The target is a DUF7683 domain-containing protein from Pseudomonas.

Target sequence: MKHLIYVVPAGSENISTEIPLNLKAADLLPIMGWEDEHECVYDYLLTPQQIEGIENLTSLVFPKNASLYLACDA

Starting minibinder: MIIFTENGYTVRVVERDGEVRAHLYDKKGELRIIVRFFLPEIVNPEVEVTDEVIRIRIGDQESDVPVYLLEQLNQ

A model of the two together, with the target as the first chain:
């Protein structure tokens, strides 16, 4: 399972960037509120709180003028 | 594009980037989840909302998305 962030800039419908995350599904459970790691299979539009949680875990800084989706490559 | 509205949830079934996708909106009308189907075009789409899942069927493919994931995703 490979987790990544899709970056969709404001005013665009196209993904501009994919940012791989070095995280496991278990790391994401408390941030995403999943009851089961299987729920990682969908694409999720991240809330500002979820974005902050991921930034804290990874020490990355994501673009603020974009929609960020959490996705998973199987 | 085909739109389903049931129990306050909206599901928009679209063809995007060579695949069918279902865009799931919460009760406040905000897009929260995208489900990808491995189909090039929309075929006989059906949506059923129960207390536990939103069931999306496109042709012979089906996805059950737990409703709790649309209830503000842990916030």
């Amino acid at each position: 399972m490979k987790h990544l962030i899709y970056v969709v800039p404001a005013g665009s419908e196209n993904i501009s960037t994919e940012i791989p995350l070095n995280l496991k599904a278990a790391d994401l459970l408390p941030i995403m509120g999943w009851e089961d790691e299987h729920e990682c299979v969908y694409d999720y539009l991240l809330t500002p709180q979820q974005i902050e949680g991921i930034e804290n875990l990874t020490s990355l800084v994501f673009p603020k003028n974009a929609s960020l989706y959490l996705a998973c490559d199987a | 594009m085909i739109i389903f509205t049931e129990n306050g949830y909206t599901v928009r079934v679209v063809e995007r980037d060579g695949e069918v996708r279902a865009h799931l909106y919460d009760k406040k009308g905000e897009l929260r989840i995208i489900v990808r189907f491995f189909l090039p075009e929309i075929v006989n789409p059906e949506v059923e909302v129960t207390d536990e899942v939103i069931r999306i069927r496109i042709g012979d493919q089906e996805s059950d998305v737990p409703v709790y994931l649309l209830e503000q995703l842990n916030q």

Every structure and binding outcome here is computed, not measured.

The first candidate changes binder Arg36 to Asp, Tyr68 to Asn, Leu69 to Ala and Gln75 to Leu, and it seems from the prediction that the set is unfavorable to binding. Originally, Arg36 forms a salt bridge with target Asp43, Tyr68 lies against target Glu35, and Leu69 rests on target Glu39, Tyr42 and Tyr44. The variant cannot be placed reliably, but facing an acid with another acid and shrinking two packing residues could both hurt. The starting design remains the incumbent.

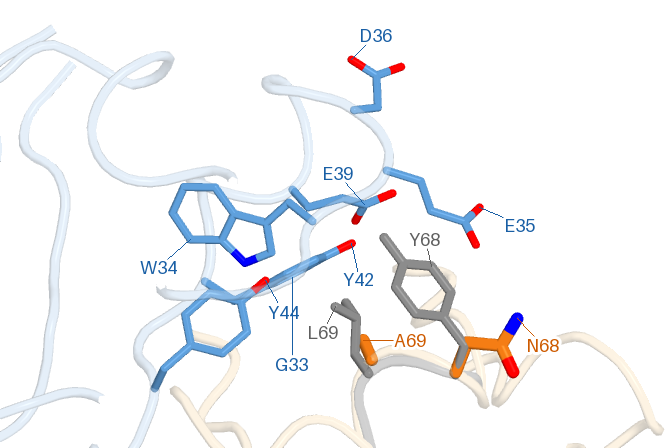
Tyr68 to Asn and Leu69 to Ala, overlaid on the earlier pose near target Glu35, Glu39, Tyr42 and Tyr44, with old side chains gray, new ones orange and target residues blue. Throughout, dashed lines are the polar contacts of just the one model drawn; the text goes by what most predictions agree on, which may be fewer bonds.

Binder Ile34 to Tyr seems to diminish predicted affinity. The isoleucine, on strand 4, pairs its backbone with target Asp43 and leans on target Tyr69. No trustworthy pose emerges for tyrosine; perhaps its rigid ring fits poorly here.

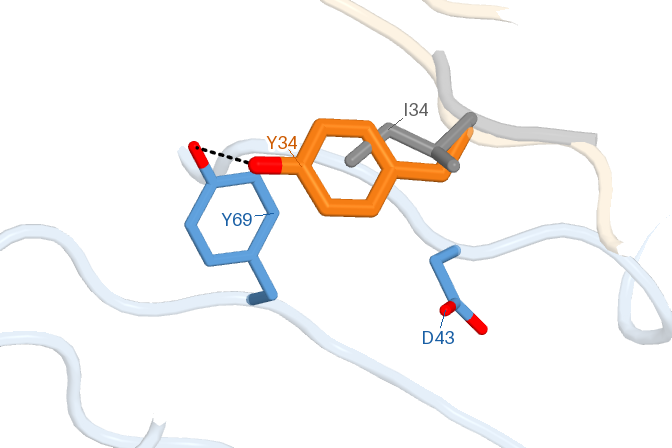
Ile34 to Tyr, beside target Asp43 and Tyr69.

The Ser63 to Arg form of the binder is predicted to grip about as tightly, and is not kept. The serine only grazes target Tyr42, so there may be little to lose, though the arginine's placement is uncertain.

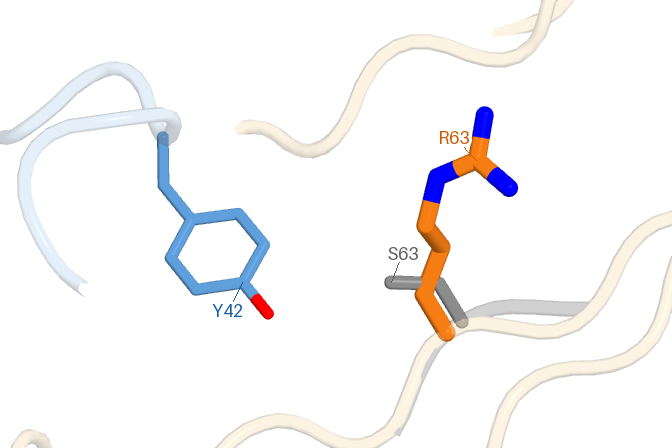
Ser63 to Arg, beside target Tyr42.

For binder Leu73 to Asp, computed affinity is roughly retained, and the incumbent stays. A marginal contact with target Gln50 disappears, while binder Gln72 and Gln75 gain hydrogen bonds that may compensate.

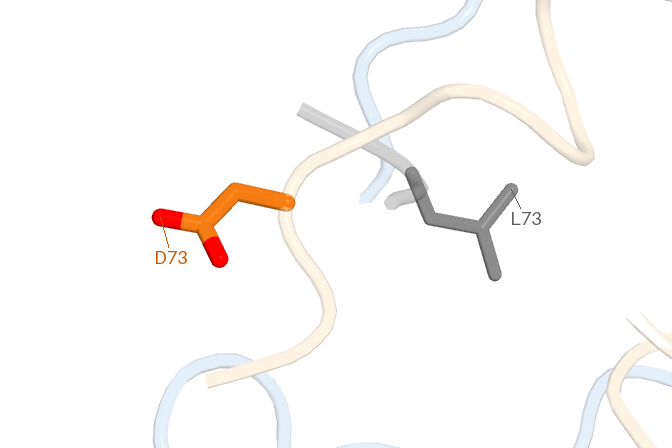
Leu73 to Asp, with the old binder overlaid on the new pose and no target residue near enough to draw.

Introduced into the binder, Leu31 to Glu improves predicted binding and is carried forward. Either residue at this loop position merely brushes target Leu45 and Tyr69, so the contacts do not explain the gain.

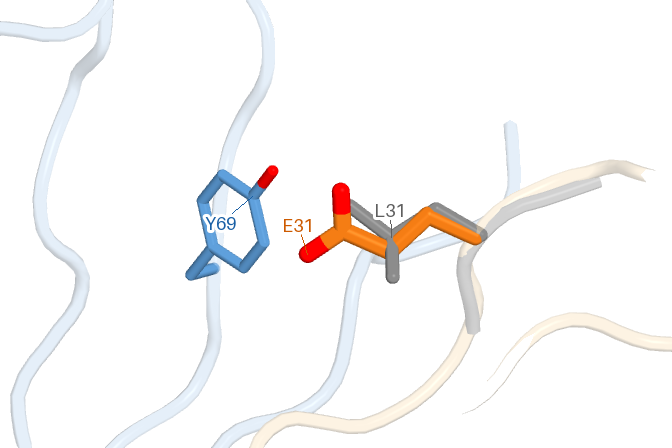
Leu31 to Glu, near target Tyr69.

It seems that binder Glu31 to Asp, Arg36 to Phe and Asp64 to Phe together are strongly unfavorable to modelled binding. No dependable pose results. Phenylalanine cannot replace the salt bridge to target Asp43, a plausible cost, though the other substitutions may contribute.

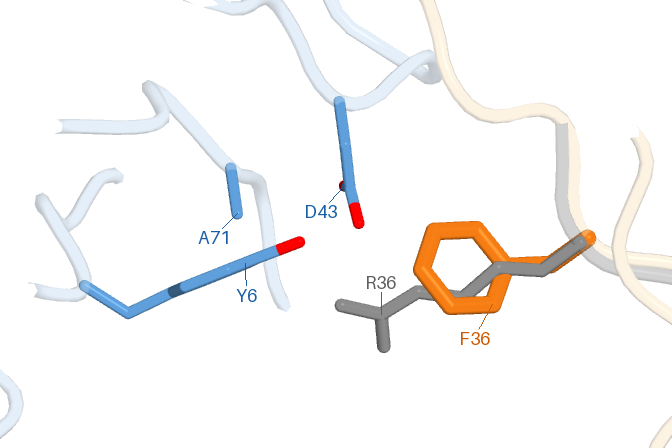
Arg36 to Phe, overlaid on the earlier pose near target Tyr6, Asp43 and Ala71.

Changing binder Ile33 to Lys, Ile34 to His, Asp64 to Ile and Tyr68 to Leu seems to diminish predicted affinity sharply. In the incumbent, the isoleucines at 33 and 34 cover target Tyr42, Tyr44 and Tyr69. The new arrangement is unresolved, but polar replacements probably suit that aromatic surface less well.

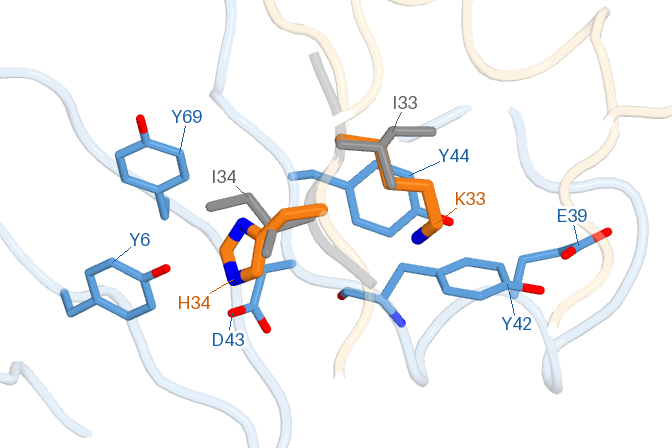
Ile34 to His and Ile33 to Lys, overlaid on the earlier pose near target Tyr42, Asp43, Tyr44 and Tyr69.

With Ser63 to Phe, Pro66 to Tyr, Tyr68 to Lys and Leu73 to Gln, the binder is predicted to grip less tightly. Phe63 gains packing against target Tyr42, Lys68 a salt bridge to target Glu35, and Gln73 contact with target Thr47. However, binder position 66 loosens from target Glu39, position 68 loses its hydrogen bond to the target backbone, and Leu69 leaves target Tyr44. Those losses may outweigh the gains.

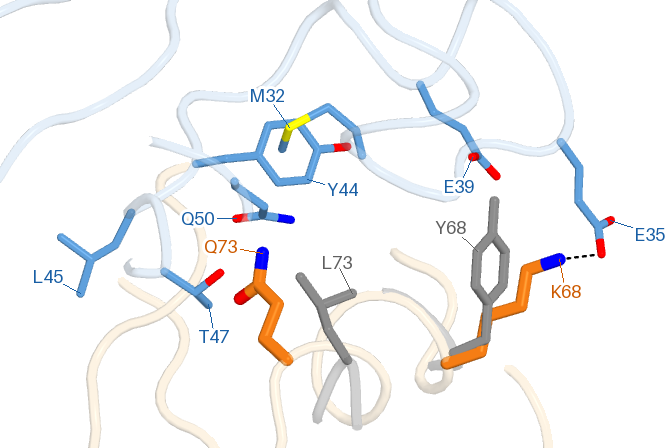
Tyr68 to Lys and Leu73 to Gln, near target Glu35, Glu39, Tyr44 and Thr47.

For binder Arg16 to Lys, Gln61 to Glu and Tyr68 to Arg, computed affinity improves over the incumbent, and all three are kept. Positions 16 and 61 hardly engage the target. Arg68 still lies along target Glu35, but adds salt bridges to it and Glu39, and now hydrogen bonds to the backbone of target Gly33. Matching this acidic patch is the likeliest explanation, although the substitution is not tested alone.

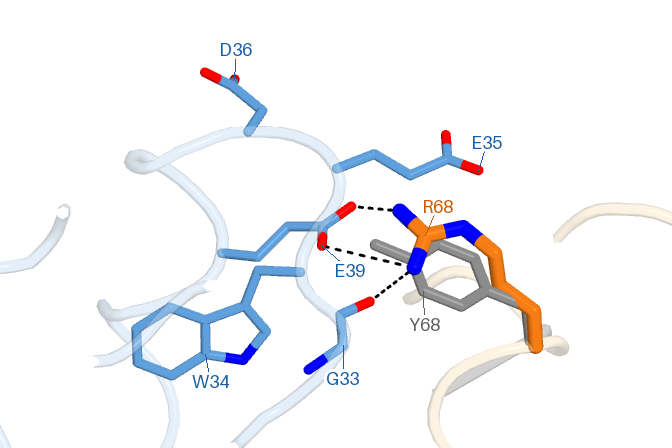
Tyr68 to Arg, among target Gly33, Glu35 and Glu39.

Introduced together, binder Ile2 to Val, Arg12 to Lys, Arg32 to Ala and Leu73 to Gln improve predicted binding, and all join the incumbent. Positions 2 and 12 make no lasting contact, and Ala32 preserves the backbone pairing with target Leu45. Unlike the disengaged leucine, Gln73 sits against target Tyr44 and hydrogen bonds to target Gln50 and the Leu45 backbone, work that suits an amide. Binder Arg36 also reaches the backbone of target Cys72. Gln73 lacked these bonds in the earlier candidate, so any benefit probably depends on its surroundings.

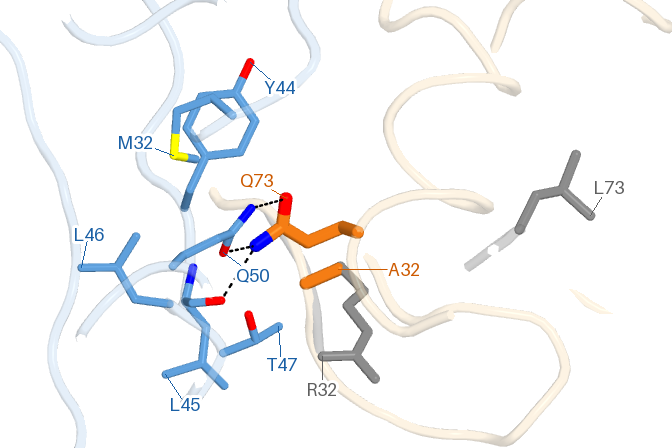
Leu73 to Gln and Arg32 to Ala near target Tyr44, Leu45 and Gln50, with the old binder overlaid on the new pose.

It seems that binder Glu31 to Ala is unfavorable to computed binding. Alanine still skims target Leu45 but loses the faint contact with Tyr69, suggesting that reach or polarity matters.

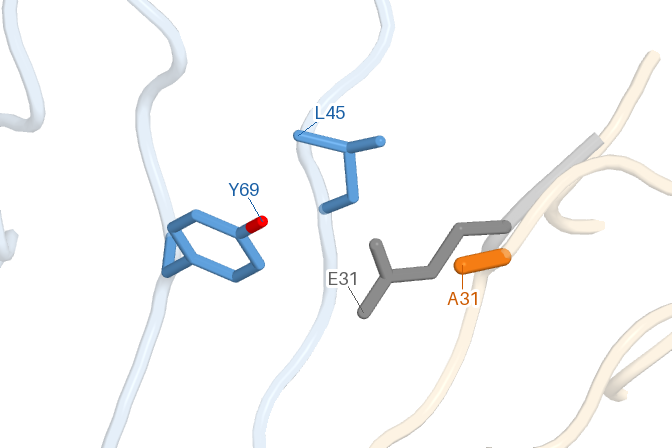
Glu31 to Ala, near target Leu45 and Tyr69.

Binder Arg36 to Tyr seems to diminish predicted affinity greatly. Arginine bridges target Asp43 and Asp73 and bonds to the Cys72 backbone. Tyrosine contacts and hydrogen bonds to Asp43 alone. As a single substitution, this argues that a neutral donor cannot stand in for a positive charge between these acids.

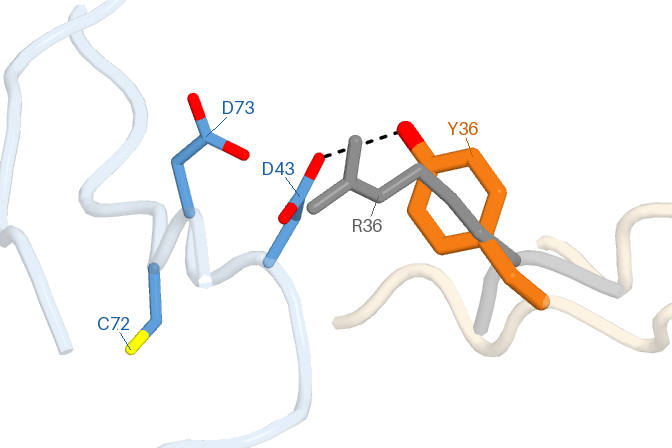
Arg36 to Tyr, beside target Asp43, Cys72 and Asp73.

The binder carrying Arg36 to Ile, Val65 to Glu and Leu69 to Ala is predicted to grip far less tightly. It adopts a different pose, with Ile36 beside target Ser16 and Glu18. Losing both the arginine's salt bridges and the hydrophobic cover on target Tyr42 presumably undermines the original docking.

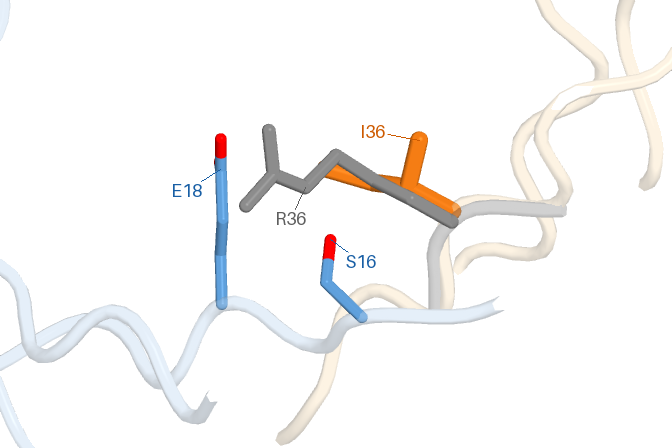
Arg36 to Ile near target Ser16 and Glu18, with the old binder overlaid on the new pose.

For binder Glu31 to Val, Ile34 to Arg, Ser63 to Tyr and Asp64 to Ile, modelled affinity falls far below the incumbent's. Backbone pairing with target Asp43 survives, and Val31 and Tyr63 gain contacts. Yet target Tyr42 loses its hydrogen bond with binder position 64 and its packing with Leu69, while binder Gln73 lets go of target Gln50. No one substitution can be blamed.

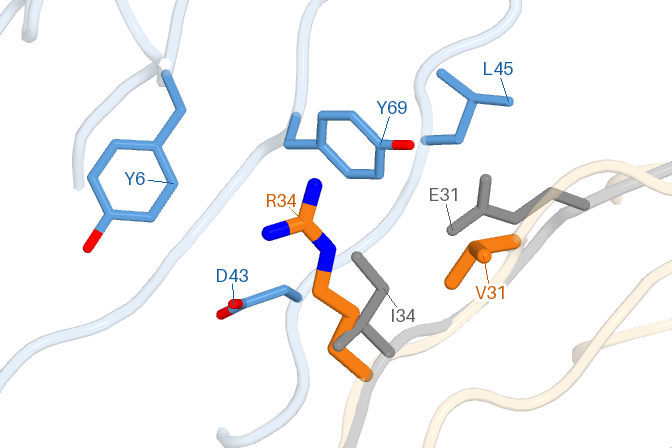
Ile34 to Arg and Glu31 to Val, near target Asp43, Leu45 and Tyr69.

Placed in the binder, Arg36 to Met, Arg68 to Glu and Gln72 to Met severely impair predicted binding. There is no reliable pose, but both salt-bridging arginines are gone, as is the amide that bonded to target Gly33. Glu68 would also likely repel target Glu35 and Glu39.

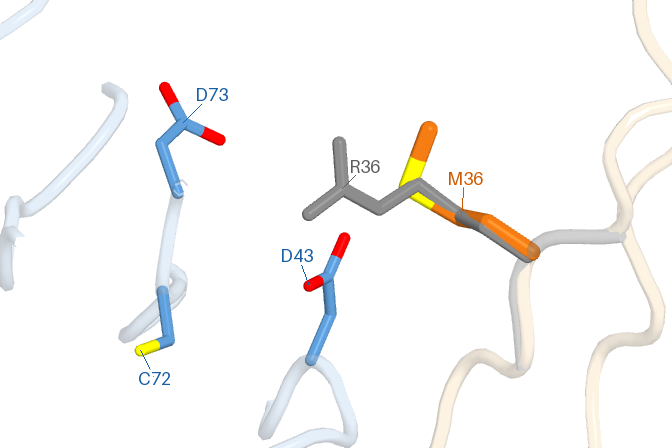
Arg36 to Met, overlaid on the earlier pose near target Asp43, Cys72 and Asp73.

It seems that binder Glu31 to Asp, on its own, is unfavorable to predicted binding. The shorter acid keeps the charge and even gains a hydrogen bond to target Tyr69, so the contacts leave the decline unexplained.

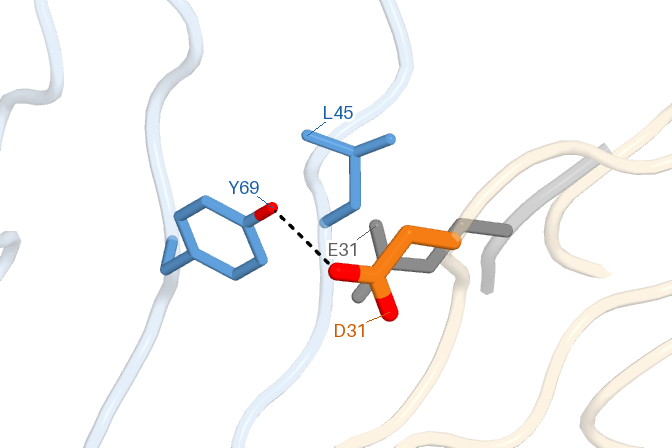
Glu31 to Asp, near target Leu45 and Tyr69.

Changing binder Pro66 to Val, Leu69 to Ala and Gln73 to His seems to diminish computed affinity steeply. The complex is not confidently placed. Likely costs are the leucine's packing against target Glu39 and Tyr42 and the glutamine's bonds to target Leu45 and Gln50.

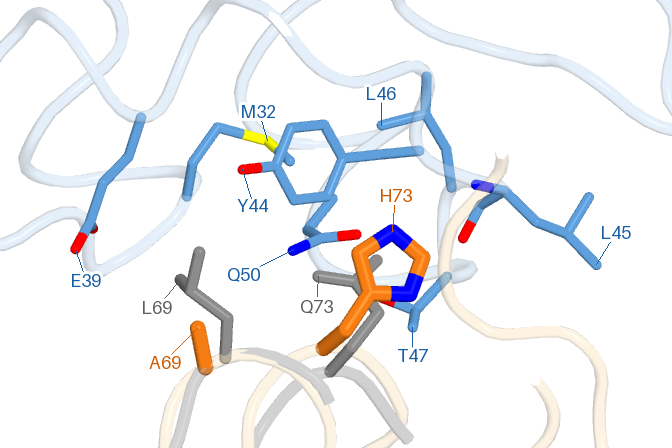
Gln73 to His and Leu69 to Ala, overlaid on the earlier pose near target Glu39, Tyr44, Leu45 and Gln50.

The Ile34 to Met form of the binder is predicted to grip more tightly and becomes the incumbent. Methionine keeps the backbone pairing with target Asp43 and the contact with Tyr69, and adds packing against Asp43. Binder Glu31 now settles onto target Leu45 and Tyr69, hydrogen bonding to the latter, although binder Val35 and Arg36 lose contacts with target Tyr42 and Cys72 respectively. A flexible, unbranched, nonpolar chain may fit this surface best.

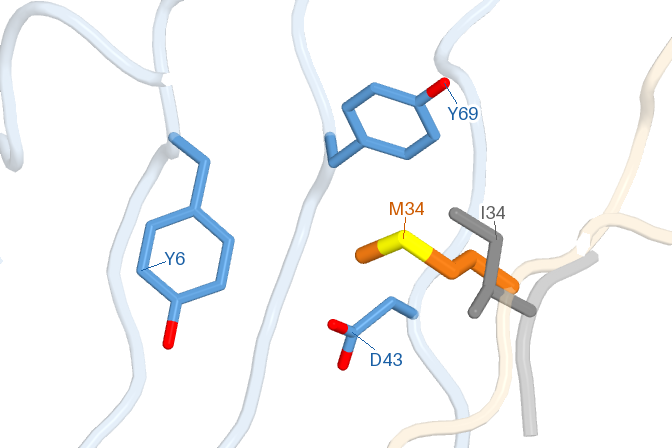
Ile34 to Met, beside target Tyr6, Asp43 and Tyr69.

That candidate is the best overall, with predicted binding far better than the start's. It carries Ile2 to Val, Arg12 to Lys, Arg16 to Lys, Leu31 to Glu, Arg32 to Ala, Ile34 to Met, Gln61 to Glu, Tyr68 to Arg and Leu73 to Gln.

Final sequence: MVIFTENGYTVKVVEKDGEVRAHLYDKKGEEAIMVRFFLPEIVNPEVEVTDEVIRIRIGDEESDVPVRLLEQQNQ

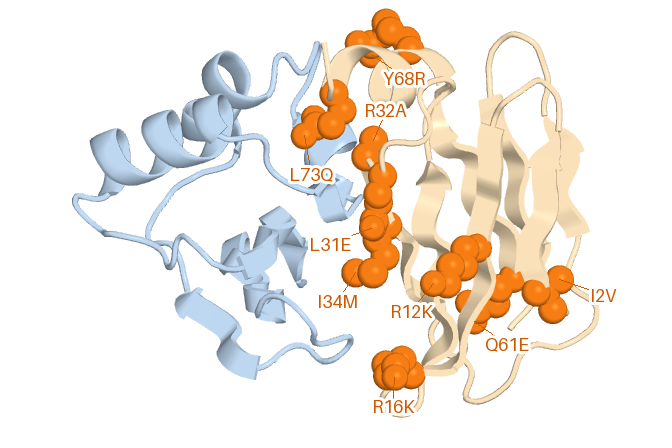
The final complex, with the target pale blue, the binder pale orange and side chains that differ from the start as orange spheres.

The predictions favor a binder strand that pairs with target Leu45 and Asp43 through the backbone of positions 32 and 34, with nonpolar side chains covering the target's tyrosines. Binder Ile33, Val65, Pro66 and Leu69 gather on target Tyr42, and Met34 meets target Tyr69. They also favor arginine at both acidic patches: binder position 36 against target Asp43 and Asp73, and, on less direct evidence, position 68 against target Glu35 and Glu39. Long polar residues complete the interface, with binder Glu31 reaching target Tyr69 and binder Gln73 reaching target Leu45 and Gln50.

They disfavor removing the charge at binder position 36, shortening Glu31, or putting tyrosine at 34. Candidates that trim Leu69 to Ala or put polar residues at 33, 34 or 65 also fare poorly, though always alongside other substitutions.